Client: The target is a DUF1922 domain-containing protein from Methanotrichaceae, possibly just one domain of it: MYLIFRCSGCGRHLYAEEGSATRTCPCGKRIKLGQVKVLSRARDEREAGDLVRALQVEGRGMTGFSPAG

My starting design is a 94-residue minibinder: QEVYEMIDRRSRDSVIRGTLRIDRERRTVDAEIVEEDRRSRRISRFRFRIERVLEAVGRRIYVATDVRTGQRALFIVKPDGNLPPLMYNPPPNN

A model of the two together, with the target as the first chain:
Amino acid sequence: MYLIFRCSGCGRHLYAEEGSATRTCPCGKRIKLGQVKVLSRARDEREAGDLVRALQVEGRGMTGFSPAG
Amino acid sequence: QEVYEMIDRRSRDSVIRGTLRIDRERRTVDAEIVEEDRRSRRISRFRFRIERVLEAVGRRIYVATDVRTGQRALFIVKPDGNLPPLMYNPPPNN
Repeated sequence: MYLIFRCSGCGRHLYAEEGSATRTCPCGKRIKLGQVKVLSRARDEREAGDLVRALQVEGRGMTGFSPAG
Repeated sequence: QEVYEMIDRRSRDSVIRGTLRIDRERRTVDAEIVEEDRRSRRISRFRFRIERVLEAVGRRIYVATDVRTGQRALFIVKPDGNLPPLMYNPPPNN
């Protein structure tokens, strides 16, 4: 199982294996997994990566799709 | 079936239109993108097979594979019901 959370330093979405004590963000922040707000869980690393990308992409501000009916 | 559309007016002579049709029962996504300018009109059609449906933070995420190319795509439905622009070939790891 993988935990999905946000870095407290830069706000990017990250994942880490459940049971790990820390994860270091690329921004340099060392994150204590016992203190994160868990946004979701994933069954494997591929699913965790897909979730992180899906959560991160919204920051682009580009024209998207809206419901037609 | 869920149907989504977009219109992007690049200039008074240039427009891009798009339609997404997501059929959860058939596990397909059909996309049609029409690019039109003063001299030309280009239509691109795509079909994806839905491999997984994920939900997180109010988002519904269709993890899909282009049936022609095998390339992965994510279709993300945000809580407001809108989708960001298509995400093509996302890396598997972070």

Where do they meet?

Consultant: Structures and effects here are computed, not measured by experiment. Residues are the binder's unless I call them the target's. The binder's sheet covers the target's helical stretch from E45 to E58, while V3, E5 and L83 form backbone hydrogen bonds with the target's tail, F65 to A68.

Client: Is P91→M with N93→G worth synthesizing, if I go by predicted binding?

Consultant: Probably not; predicted binding looks unchanged, so the starting design stays. P91 packs against target R53 and hydrogen-bonds to it through the backbone, while N93 only grazes the target. Neither replacement keeps a steady contact, suggesting these loop contacts contribute little.

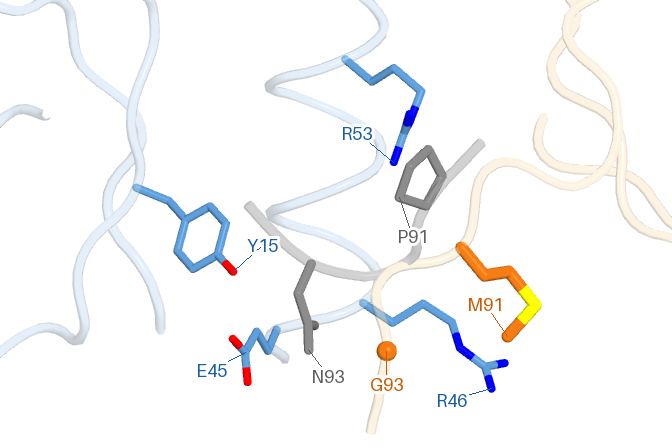
P91→M and N93→G near target Y15, E45 and R53, with old side chains gray, new ones orange and target residues blue. In every panel, a dashed line is a polar contact in that particular model; the text counts only contacts that most of the models share.

Client: Verdict on Y4→R, L74→P and I76→L?

Consultant: Predicted to be detrimental. Y4 lies against target F65, S66 and P67, L74 against target D50, and I76 against target A54 and V57. The candidate has no reliable docked structure. Proline lacks the backbone NH used in strand pairing and may disrupt the sheet, but its effect isn't isolated.

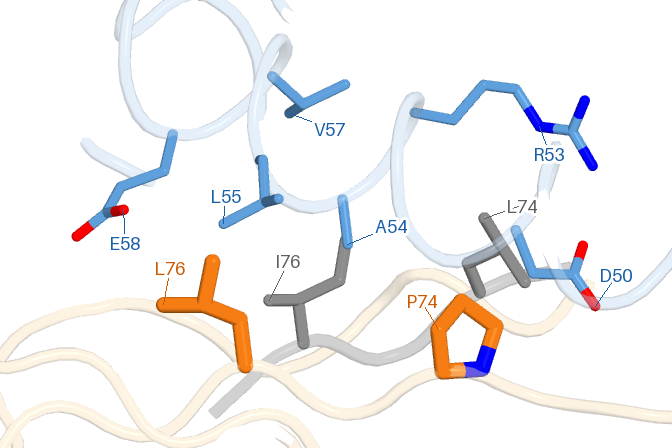
I76→L and L74→P near target D50, A54 and V57.

Client: Would you expect E55→Q with R59→A to bind less well than the best design so far?

Consultant: Yes, weaker binding is predicted. E55 only brushes target S40, whereas R59 rests on target L55. Alanine's short reach may forfeit that packing, though the candidate's placement is too uncertain to tell.

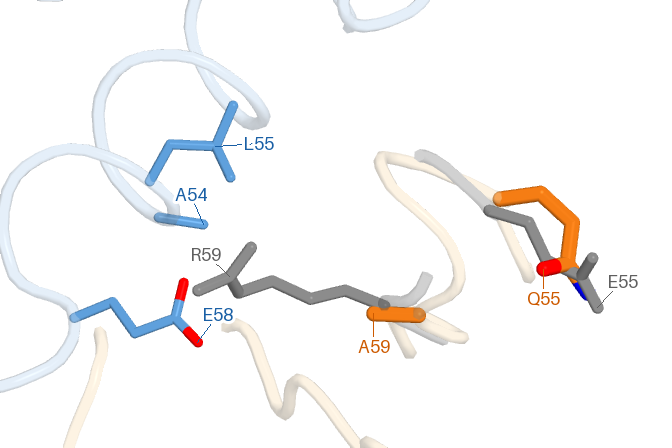
R59→A and E55→Q near target A54, L55 and E58.

Client: I'm worried R72→G, P91→N and N93→P might wreck binding. Should I be?

Consultant: Yes, binding is predicted to worsen, and no convincing complex emerges. R72 forms a salt bridge with target D50, which glycine cannot, and glycine may also loosen the strand. Since P91 and N93 tolerate other replacements, I suspect R72→G, without proof.

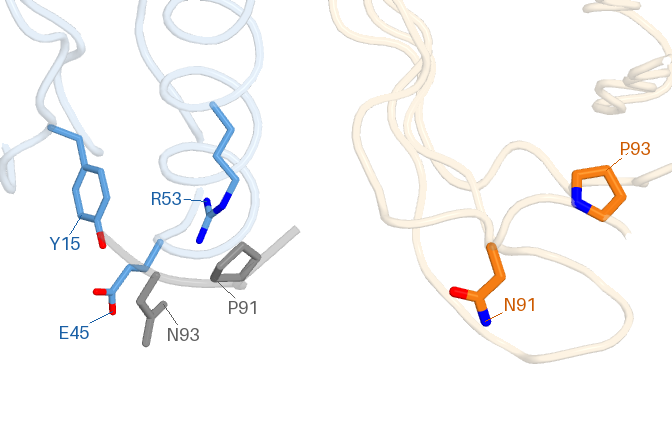
N93→P and P91→N, overlaid on the earlier design's pose, near target Y15, E45 and R53.

Client: For tighter predicted binding, should I make D8→T, G18→V and I61→M?

Consultant: No, that candidate is predicted to bind far worse. D8 and G18 skim target T63 and F65 respectively, and I61 sits on target A54. Valine might crowd the space glycine leaves, or methionine fit poorly, but without a dependable structure the cause stays open.

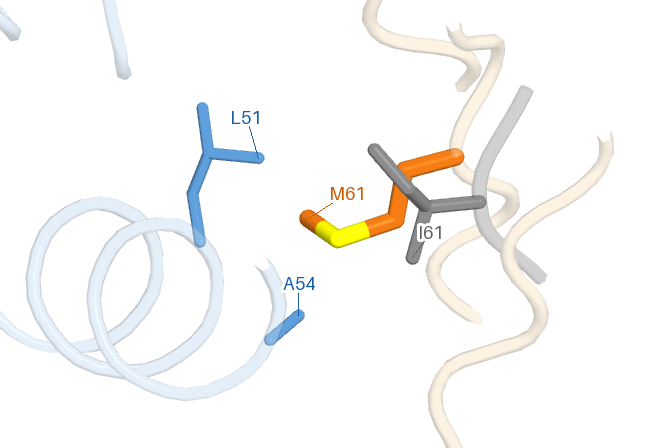
I61→M near target L51 and A54.

Client: Your verdict on Y4→W, L54→Y and V63→A?

Consultant: Strongly beneficial in the predictions; this becomes the best design so far. W4 offers a larger ring to the same target residues, F65, S66 and P67. Y54 keeps leucine's packing on target E47 and L51, adding packing and a hydrogen bond with target D50. Position 63 remains peripheral.

Elsewhere, E51 and R52 gain salt bridges to target R46 and D44 respectively, while R72 loses its own. Tyrosine's ring and hydroxyl plausibly suit this partly charged helix, but no mutation can take sole credit.

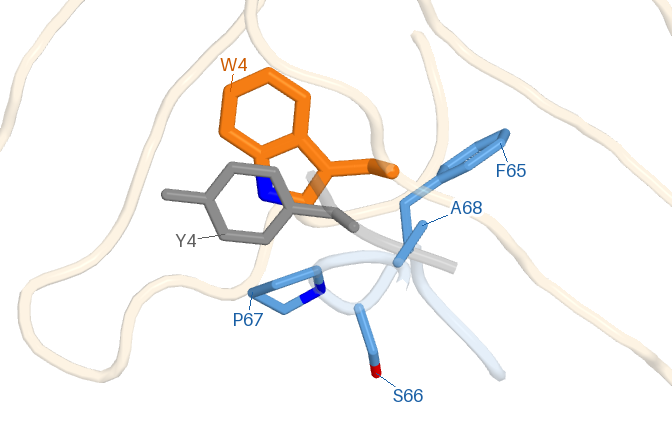
Y4→W near target F65, S66 and P67.

Client: Is weaker binding predicted for M6→S?

Consultant: No, comparable binding is expected, so M6 stays. Serine still touches target F65, and although a few packing contacts elsewhere disappear, methionine's length seems unnecessary.

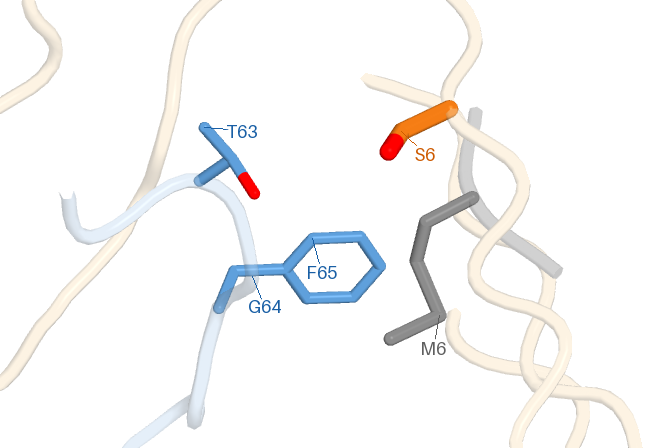
M6→S near target T63, G64 and F65.

Client: Should I worry about K78→L with Y88→F?

Consultant: No, they are predicted to enhance binding, and both carry forward. K78 just brushes target G59, and leucine lightly touches target V57 too. Neither residue at 88 holds a steady contact. R59 gains packing and a hydrogen bond to the backbone of target A54, so the benefit may be indirect; the mutated residues' own contacts don't explain it.

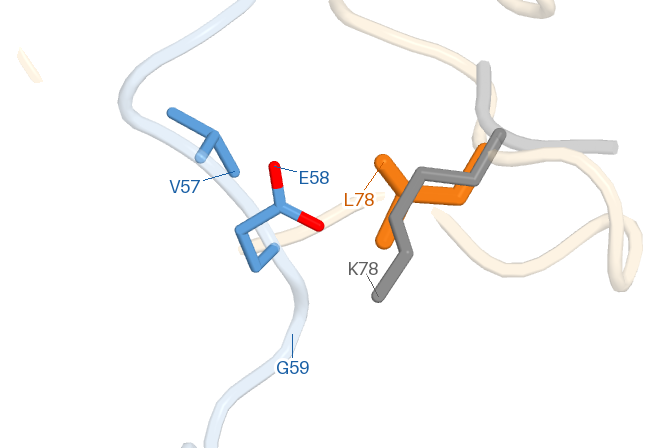
K78→L near target V57, E58 and G59.

Client: Is P90→Q with N94→L worth making?

Consultant: Probably not; modelled binding is about the same, so neither is kept. Position 90 goes from grazing target R53 to a backbone hydrogen bond with it. L94 still packs on target Y15 but loses asparagine's hydrogen bonds to target R23. These changes may cancel, or simply matter little.

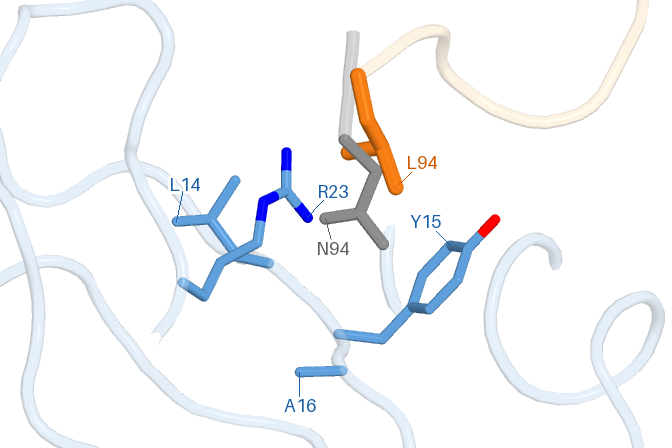
N94→L near target Y15 and R23.

Client: How do you judge M6→A with L74→W?

Consultant: Heavily detrimental, by prediction. A6 still touches target F65. W74 keeps leucine's packing on target D50 and R53 and adds a hydrogen bond to that aspartate, yet E51 loses packing on target R46, and I76 on target V57. Since serine is tolerated at 6, tryptophan's bulk is the likelier problem, perhaps wedging the surfaces apart.

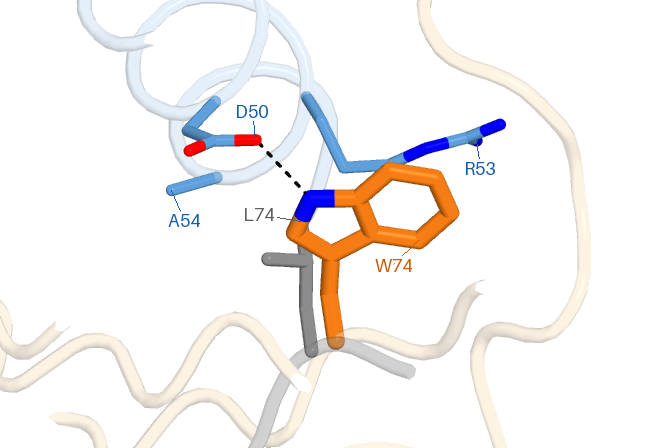
L74→W near target D50, R53 and A54.

Client: Would V3→N, R59→Q and P90→V fall short of the best design so far?

Consultant: Yes, weaker binding is expected. N3 keeps the backbone hydrogen bond to target A68 but loses valine's packing there. R59 packs on target A54 and hydrogen-bonds to the backbone of target A54 and V57; glutamine trades all that for a hydrogen bond to target E58. V90 packs more firmly against target R53, apparently too little to compensate.

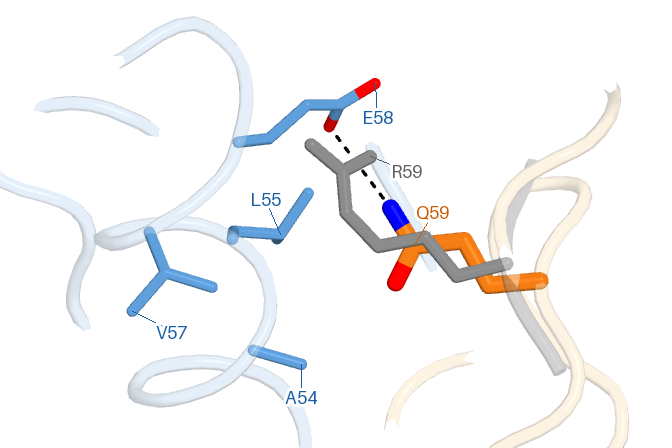
R59→Q near target A54, V57 and E58.

Client: Could E5→L with M87→L wreck binding?

Consultant: No, they seem to leave predicted binding alone, and neither carries forward. L5, like glutamate, packs on target A68 and pairs with target S66 through the backbone, which needs no particular side chain. Position 87 has no lasting contact before or after.

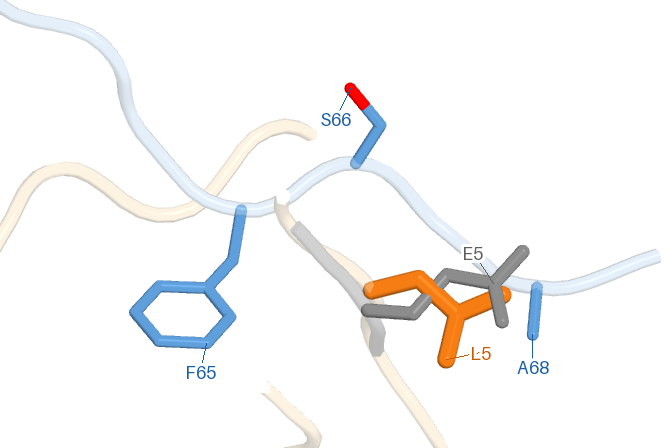
E5→L near target F65, S66 and A68.

Client: Is L20→I worth synthesizing?

Consultant: Probably not; computed binding looks unchanged, so leucine stays. Both isomers pack against target F65, whose ring apparently accepts either hydrophobic shape.

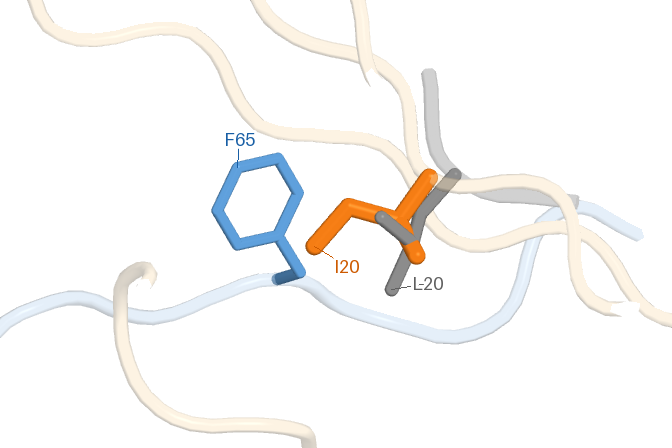
L20→I beside target F65.

Client: Verdict on E51→D?

Consultant: Predicted to be neutral, so E51 stays. The shorter aspartate preserves both the packing and the salt bridge with target R46, suggesting that either acid can reach it.

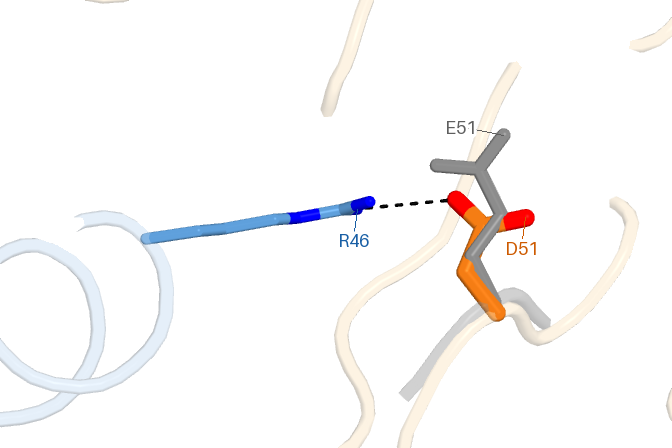
E51→D beside target R46.

Client: Is weaker binding expected from R52→M, Y54→E and L83→K?

Consultant: Yes, far weaker binding is predicted, with no trustworthy docked arrangement. Methionine cannot keep R52's salt bridge to target D44. Glutamate replaces Y54's ring with a negative charge near acidic target E47 and D50. Lysine puts a charge where L83 packs on target F65. Any of these could contribute.

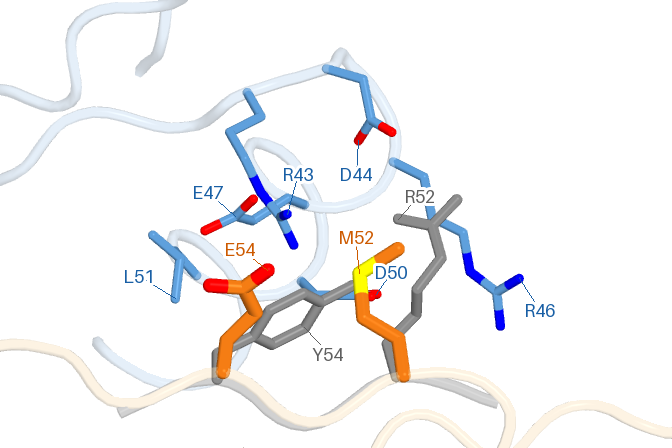
Y54→E and R52→M, overlaid on the earlier design's pose, near target D44, R46, E47 and D50.

Client: Should I be worried about P84→L?

Consultant: No, it is predicted to enhance binding, and it carries forward. Proline packs on target V57; leucine instead reaches target E58 and M62. L78 now packs on target E58 too, and R72 regains its salt bridge with target D50, although R59 lets go of target A54. A longer hydrophobic side chain may fill this space better, or removing proline may let the strand resettle.

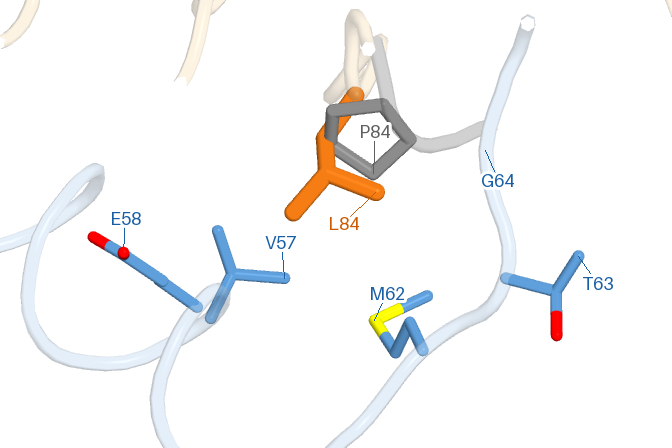
P84→L near target V57, E58 and M62.

Client: Which design is best overall?

Consultant: That candidate, carrying Y4→W, L54→Y, V63→A, K78→L, P84→L and Y88→F. Its interface is confidently modelled, and it is predicted to bind far better than the start: QEVWEMIDRRSRDSVIRGTLRIDRERRTVDAEIVEEDRRSRRISRFRFRIERVYEAVGRRIYAATDVRTGQRALFIVLPDGNLLPLMFNPPPNN

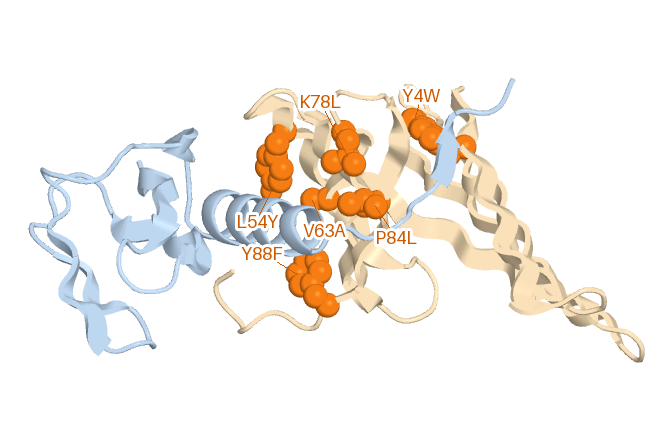
The final complex, target pale blue and binder pale orange, with side chains that differ from the start as orange spheres.

Client: So what does this target want from a binder?

Consultant: At the target's tail, the predictions favor backbone pairing through positions 3, 5 and 83, an aromatic at 4, and hydrophobic company for target F65, such as leucine or isoleucine at 20. Along the helix, they favor tyrosine at 54, medium-sized aliphatic residues at 61, 74 and 76, and leucines at 78 and 84 by target E58. Complementary charges surround these: an acid at 51 for target R46, and arginines at 52, 59 and 72 for target D44, E58 and D50. Positions 5 and 6 and the terminal loop look more forgiving.

The predictions discourage proline or tryptophan at 74, acid at 54, lysine at 83, and giving up those arginines. Most of these preferences rest on grouped mutations; P84→L is the only gain isolated by a single mutation.